Client: The most distinctive feature of this site is a tryptophan on one of the target's helices, with aromatic and greasy side chains close by. The target is a DNA gyrase inhibitor from Oscillospiraceae, and the binder is a three-helix miniprotein of 72 residues.
Target sequence: MKFYIQIKEITVPTCEVIYMRRTGAYGNKNRELMDNFKKWLRANHLYNSKTTIWAIPLDALYSTESSMCRYDVCAAKPKDHVYSSSEIQTREIQGGKYIVFLIPHTAESVMAAWQKCFEGTIQRKCILDTSRPVMECYRKELVDKHYCELYVPIL
Starting binder sequence: MSLRELVDKVRRAVERDPRARESLEDLVRVFRRVAAEMEDAGGDPERIELLQASYRRALEMFLIGVELYKQF

The two are predicted to dock like this:
């Protein structure tokens, strides 16, 4: 069964990001984090049609108590923008090769992508790079068309 | 957590999912694909370790998918 509209392999450079982090059980509180991050981006004039937001669950549920799970929402660090906020930190998203799945922007499609993407990755004779996180990617232009992407890191 | 314990945890989570039958079939396909890739690795221990890590990660992604569904 095909869960995606399009699949491709791309190579992405390492990039600096600004982010907000929540620690706690994955769930509806992470949606609140995303909403707060979008509000912050808008208030700082960093939210426009070219904006991309990455959403990243950072912790494995089998080895991390749910109360300790980290979830980041990230955007590219602006080059010449000055901002000051205790809510915003910076880090790098490690670049490299990814398999990218274009999917409908729905809870069902996102869940299906997380559950089904591994088989497609292996069929292409790719091996997951477990040193880098799987990321949901929300490009404003795609979200406005009701799409989003799942980035699966590969070696 | 042992790989067996992780598999049991994923199986139980999948059984509670409204799409349990389809998700369970996905787990079987994942297992079969990893086994085939390990056979193709020809005994290369580095590649076998990477495939084992990949399988563990795929099981984790199943669990994350179930939890992320709850976010809406």
């Amino acid at each position: 069964m095909k869960f995606y509209i399009q699949i491709k392999e791309i190579t992405v450079p390492t990039c600096e990001v600004i982010y907000m982090r929540r620690t706690g059980a994955y769930g509806n509180k992470n949606r609140e984090l995303m909403d707060n991050f979008k509000k912050w981006l808008r208030a700082n004039h960093l939210y426009n049609s070219k904006t991309t937001i990455w959403a990243i669950p950072l912790d494995a549920l089998y080895s991390t108590e749910s109360s300790m799970c980290r979830y980041d929402v990230c955007a590219a660090k602006p080059k010449d923008h000055v901002y000051s906020s205790s809510e915003i930190q910076t880090r790098e998203i490690q670049g490299g090769k990814y398999i990218v799945f274009l999917i409908p922007h729905t809870a069902e499609s996102v869940m299906a992508a997380w559950q089904k993407c591994f088989e497609g990755t292996i069929q292409r004779k790719c091996i997951l790079d477990t040193s880098r996180p799987v990321m949901e990617c929300y490009r404003k232009e795609l979200v406005d068309k009701h799409y989003c992407e799942l980035y699966v890191p590969i070696l | 957590m042992s790989l067996r314990e992780l598999v049991d945890k994923v199986r139980r989570a999948v059984e509670r999912d409204p799409r349990a039958r389809e998700s369970l079939e996905d787990l079987v396909r994942v297992f079969r694909r990893v086994a085939a890739e390990m056979e193709d690795a020809g005994g290369d221990p580095e590649r076998i370790e990477l495939l084992q890590a990949s399988y563990r990660r795929a099981l984790e992604m199943f669990l994350i998918g179930v939890e992320l569904y709850k976010q809406f």
What does the binder put against that tryptophan?

Consultant: The tryptophan is W114 of the target, and in the starting model the binder's M61, I64 and L68 all pack on it, from helix 3. Around this greasy center lie charged residues: the target's K116, E119 and K125 face binder helix 2, which carries E22, D26, R29, R33 and E37. All of this is computed, not measured: the structures come from a prediction model, and each mutation's effect is inferred from how that model judges the interface. The starting design is the first parent, and a variant replaces it only if predicted to be better.

Client: Take F31I first. F31 sits on binder helix 2 and has no steady contact with the target. Is the mutation harmful or helpful?

Consultant: Neither, apparently: predicted binding is about the same, and the parent stays. I31 has no steady target contact either. One hydrophobic residue replaces another away from the interface, which probably explains the small effect. Some salt bridges elsewhere on helix 2 disappear from the model, including E37 to the target's K125, without a visible cost.

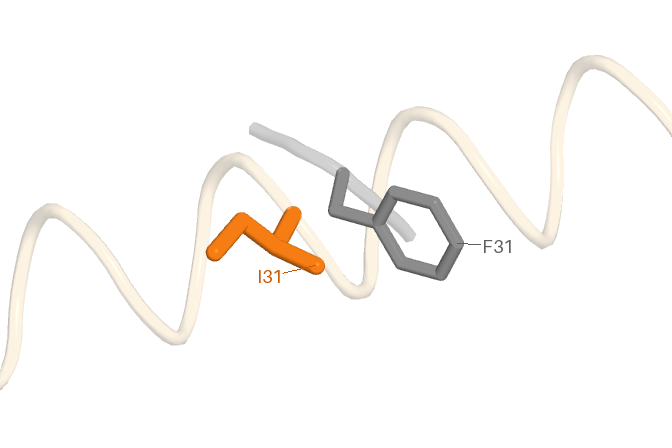
F31I on the binder, with the old side chain in gray and the new one in orange; no target residue, which would be blue, is close enough to be drawn. Each close-up shows one of several predicted models, with close polar atoms joined by dashes; the text goes by what most predictions agree on, which may be fewer bonds.

Client: Now helix 3 of the binder, where E60 packs on the target's A60 and Y62. Is the effect of E60R on affinity positive, negative, or null?

Consultant: Negative, by prediction, so the parent is kept. R60 still packs on A60 and Y62, so local contact isn't what is lost. The mutation does reverse the charge, and that may be what this spot tolerates poorly, though no charged partner for E60 shows up in the parent's contacts.

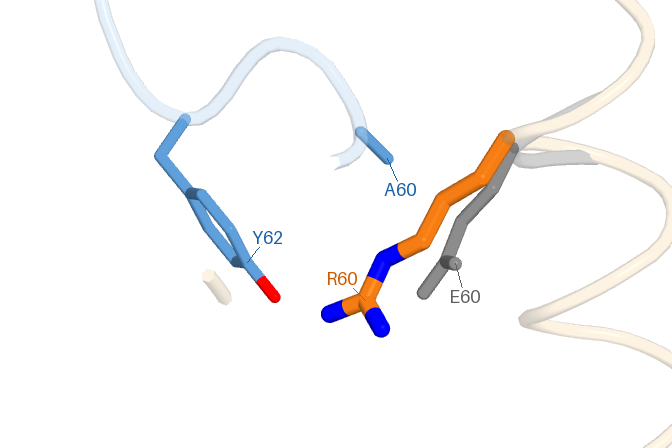
E60R on the binder, beside the target's A60 and Y62.

Client: What about an aromatic at the same place? E60Y also removes the charge, but offers a ring to the target's Y62. How does this variant fare against the parent?

Consultant: It is expected to fare worse, and it isn't carried forward. Y60 packs on the same two target residues, A60 and Y62, so the ring brings no new partner. As with arginine, the glutamate's negative charge is gone, which is a possible reason but not a proven one.

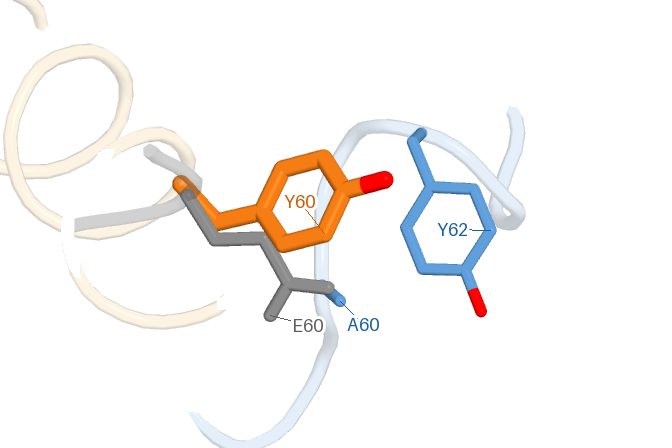
E60Y on the binder, beside the target's A60 and Y62.

Client: Further up helix 3, the binder's L50 packs on L155, near the target's C-terminus. Is L50R harmful or helpful?

Consultant: Neither, apparently; the predicted binding hardly moves, and the parent remains. R50 has no steady target contact, so the packing on L155 is lost. That contact seems to contribute little by itself, perhaps because this is the edge of the interface, where a long charged side chain can stay in water.

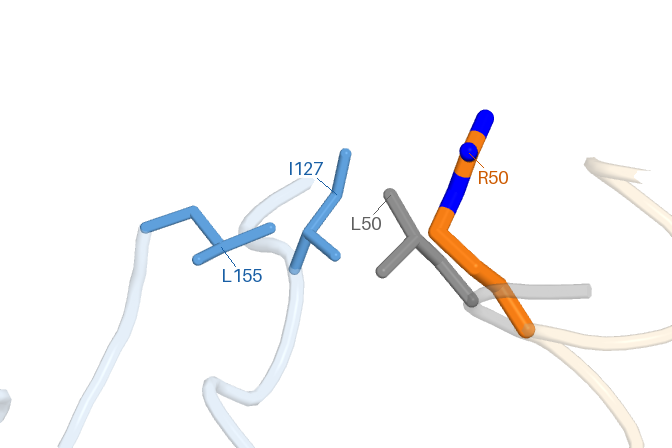
L50R on the binder, near the target's I127 and L155.

Client: G65 of the binder has no side chain to speak of and only grazes the target's M111 and W114. With G65F, a large ring would point toward that tryptophan. Is the effect on affinity positive, negative, or null?

Consultant: Negative, and strongly so in the prediction. The parent stays. The model no longer places the binder with any confidence, so there are no new contacts to read. The likely reason is size: where glycine lies this close to the target, a bulky ring may have no room.

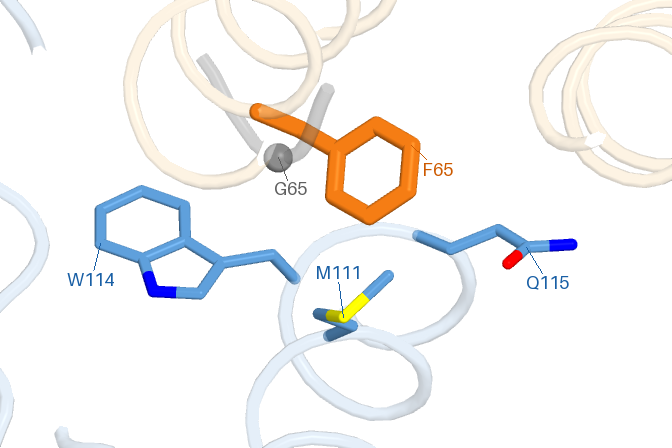
G65F on the binder, facing the target's M111, W114 and Q115.

Client: A58, also on helix 3, packs on the target's F118. A58E puts a charge there. How does the variant fare against the parent?

Consultant: About equally, according to the model, so the parent is unchanged. E58 still packs on F118, but it also comes near the target's E119, which has the same charge. That repulsion would be expected to hurt, yet no net cost appears. The binder's M61 picks up contacts with F118 and L128, which may compensate.

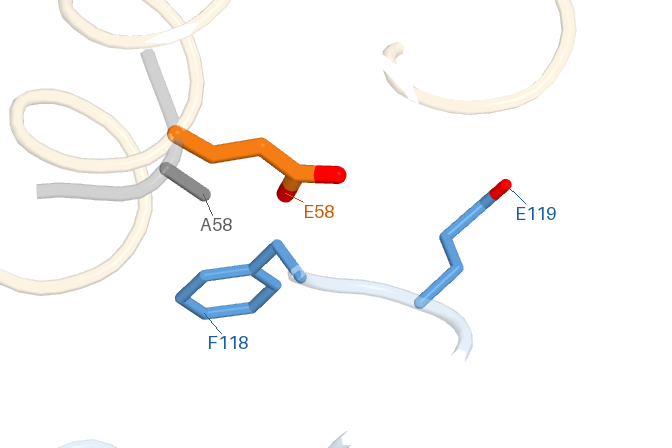
A58E on the binder, beside the target's F118 and E119.

Client: At the start of the chain, the binder's M1 lies in a loop and packs on the target's Y62. Is M1A harmful or helpful?

Consultant: Neither, apparently. Predicted affinity is about level, and the parent is retained. A1 is too short to keep a steady contact with Y62. The binder's L6 also packs on that tyrosine in the parent, so M1 is probably not essential there.

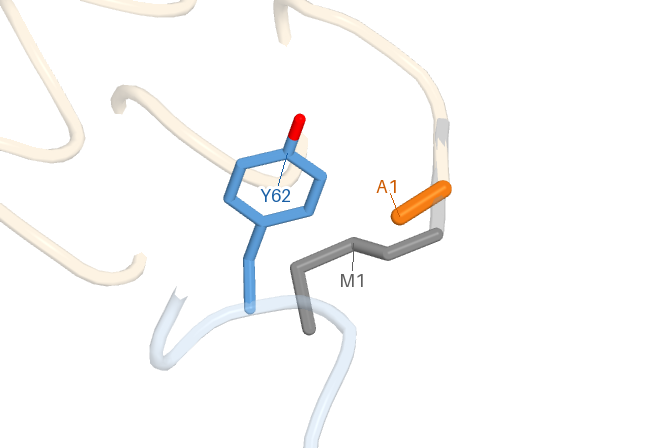
M1A on the binder, near the target's Y62.

Client: Back to G65, this time with a charged side chain, G65E. Is its effect on affinity positive, negative, or null?

Consultant: Negative again, and the predicted drop is large; the parent holds. As with phenylalanine, the model finds no placement it trusts. Glutamate is smaller than phenylalanine but still much bigger than glycine, so crowding remains a plausible cause. A charge facing the target's M111 and W114 could add to the problem.

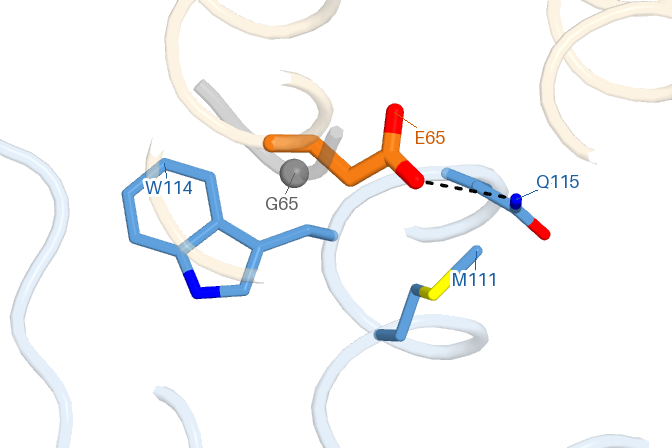
G65E on the binder, facing the target's M111, W114 and Q115.

Client: The binder's I64 is at the center of the site, packing on the target's Y26, P57, L61 and W114. I64L keeps the size and greasiness but changes the shape. How does it compare with the parent?

Consultant: It is predicted to do about equally well, so nothing is carried forward. L64 keeps Y26, L61 and W114 but lets go of P57. Isoleucine and leucine are equally large and equally hydrophobic, which fits a result this flat.

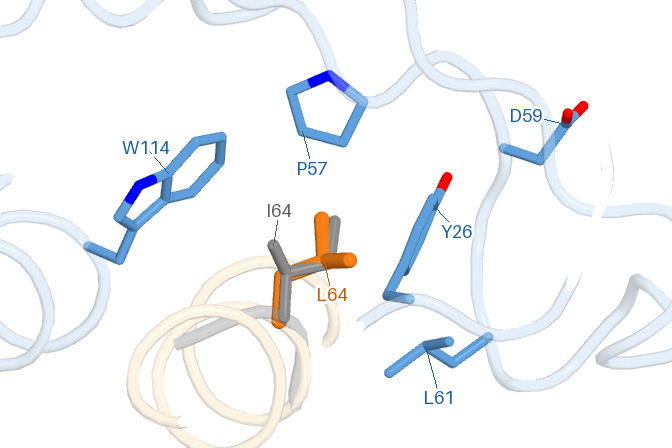
I64L on the binder, among the target's Y26, P57, D59, L61 and W114.

Client: Position 60 once more. E60H replaces the glutamate that packs on the target's A60 and Y62 with a smaller, polar ring. Harmful or helpful?

Consultant: Harmful, apparently, and by a wide margin in the prediction. The parent stays. H60 still packs on A60 and Y62, and its side chain even gains a hydrogen bond to the backbone of the target's L61. The visible contacts therefore don't explain the fall. What histidine shares with the arginine and tyrosine variants is the loss of glutamate's negative charge.

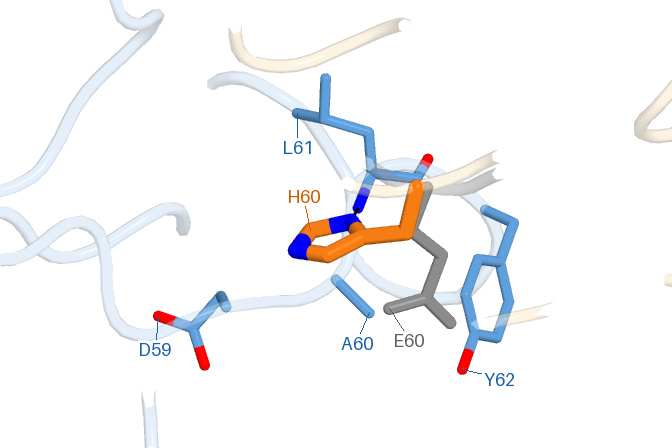
E60H on the binder, beside the target's D59, A60, L61 and Y62.

Client: Near the end of helix 3, the binder's Y69 packs on A107, E108 and M111 of the target. Y69V trades the ring for a small aliphatic side chain. Is the effect on affinity positive, negative, or null?

Consultant: Null, as far as the model can tell, and the parent is kept. V69 holds on to A107 and M111 and gives up E108. Those two remaining contacts are hydrophobic, so a small greasy side chain may serve them well enough.

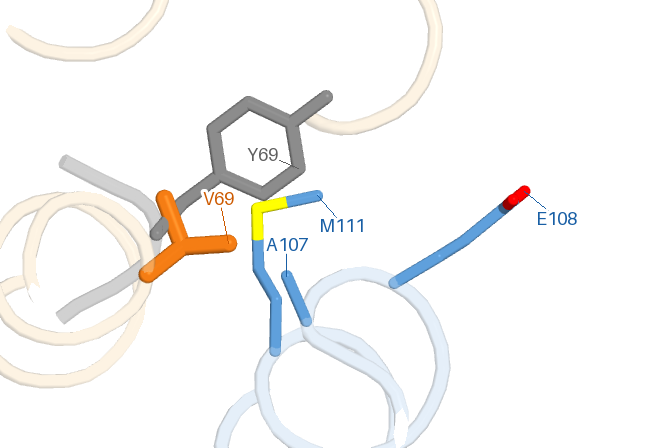
Y69V on the binder, beside the target's A107, E108 and M111.

Client: L50 packs on the target's L155, and arginine was tolerated in its place. How does L50G fare against the parent?

Consultant: Worse, by prediction, so the parent stands. G50 has no steady target contact, but neither did R50, so losing L155 can't be the whole story. Glycine tends to loosen a helix and arginine doesn't, which could account for the difference.

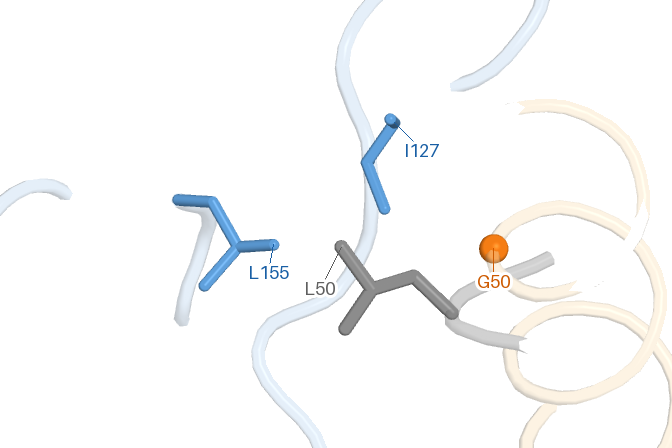
L50G on the binder, near the target's I127 and L155.

Client: On helix 2, the binder's E37 packs on the target's I122 and forms a salt bridge with K125. E37L gives up the charge. Harmful or helpful?

Consultant: Neither, apparently: predicted binding is about the same, and the parent remains. L37 keeps no steady target contact, so both the packing and the salt bridge go. Salt bridges from E22, D26 and R29 vanish from the model as well. These charge pairs probably add little, perhaps because water competes for exposed charges.

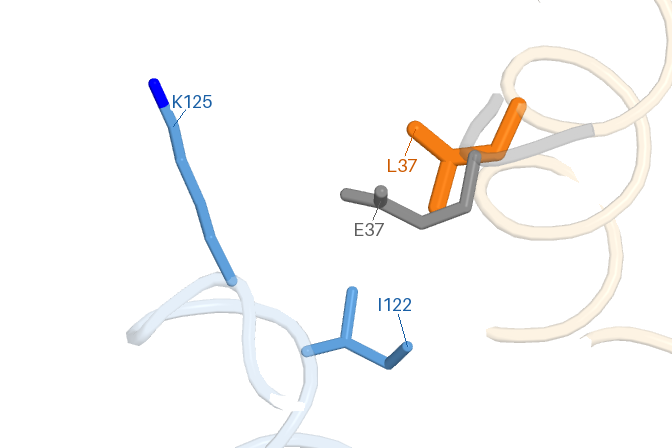
E37L on the binder, near the target's I122 and K125.

Client: I64 again, which packs on the target's Y26, P57, L61 and W114. I64V trims the side chain slightly and keeps it branched. Is the effect on affinity positive, negative, or null?

Consultant: Positive, and the predicted gain is large. This variant becomes the new parent, so V64 is carried forward. V64 keeps Y26, P57 and W114 but loses L61, and three helix 2 salt bridges drop out too. A count of contacts wouldn't have suggested a gain. Valine's smaller size may suit this tight spot better, since leucine, as large as isoleucine, brought no benefit.

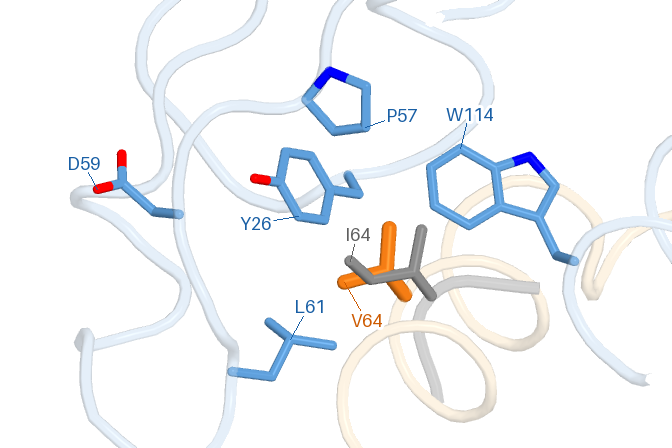
I64V on the binder, among the target's Y26, P57, D59, L61 and W114.

Client: With V64 in place, consider G65M. G65 still only skims the target's M111 and W114, and methionine is flexible and greasy. How does the variant fare against the new parent?

Consultant: It is modelled as worse, so the parent with V64 stays. M65 does pack on M111, W114 and Q115, more than glycine ever touched. Meanwhile, the binder's Y69 loses A107 and its Y55 loses F118. The new contacts may come at the expense of the surrounding fit, which again points to a lack of space.

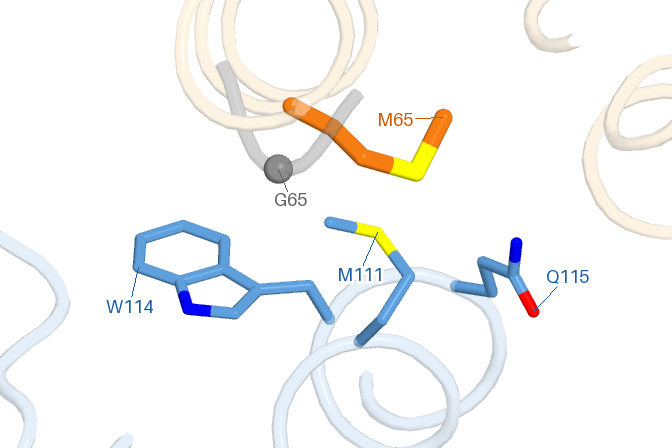
G65M on the binder, against the target's M111, W114 and Q115.

Client: The binder's M61 packs on W114, C117 and V134 of the target. M61Q, made on the V64 parent, swaps a greasy side chain for a polar one of similar length. Harmful or helpful?

Consultant: Helpful, apparently: the prediction is better, and Q61 joins V64 in the parent. Q61 packs on F118 and V134 and no longer touches W114 or C117. Those contacts don't explain the gain. One possibility is that this position is partly exposed to water, where a polar side chain is more at ease.

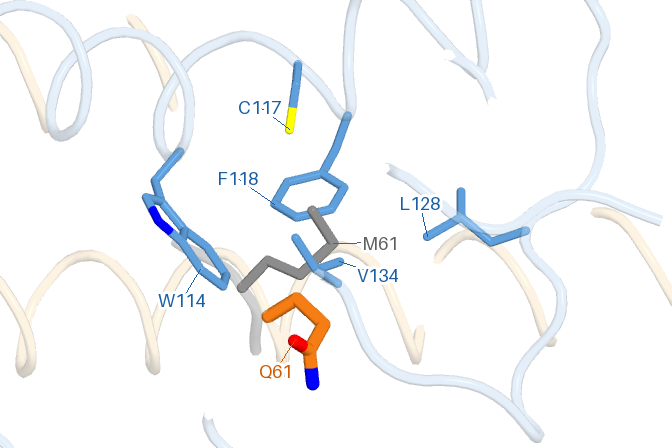
M61Q on the binder, near the target's W114, C117, F118, L128 and V134.

Client: Which design is the overall best, then?

Consultant: The one carrying I64V and M61Q together, predicted to be far better than the start.
Final binder sequence: MSLRELVDKVRRAVERDPRARESLEDLVRVFRRVAAEMEDAGGDPERIELLQASYRRALEQFLVGVELYKQF

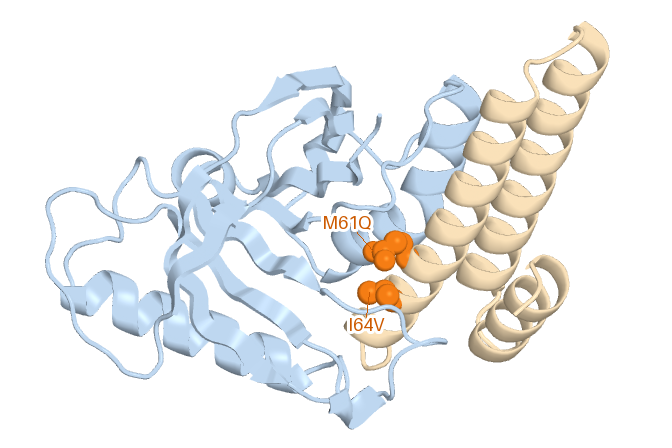
The whole final complex, with the target in pale blue, the binder in pale orange and the side chains changed from the start as orange spheres.

Client: What does this target want from a binder?

Consultant: The predictions favor a close-fitting, mostly hydrophobic helix 3 against W114 and its neighbors. At position 64, they favor valine; isoleucine and leucine are workable but clearly behind. At position 65, they favor glycine, since phenylalanine, glutamate and methionine all lose, even when methionine adds contacts. At position 61, glutamine beats methionine, though that rests on one comparison made with V64 present.

At position 60, the predictions favor glutamate over arginine, tyrosine and histidine. In the final model E60 also hydrogen-bonds to the target's Y62, which may be part of its value. At position 50, leucine or arginine will do, but glycine is best avoided.

Other positions are forgiving, at least for the single changes tried: M1A, F31I, E37L, A58E and Y69V all leave the prediction about level. Some contacts in the final model remain untested, such as L68 packing on W114 and R57 hydrogen-bonding to the backbone of the target's T130 and R132. They look worth keeping, but no variant shows what they contribute.

Above all, the predictions warn against judging a mutation by its contacts alone. I64V gains while losing salt bridges, and G65M loses while adding packing. Fit at the center seems to matter more than the number of partners, and whether any of these designs truly binds is still unknown.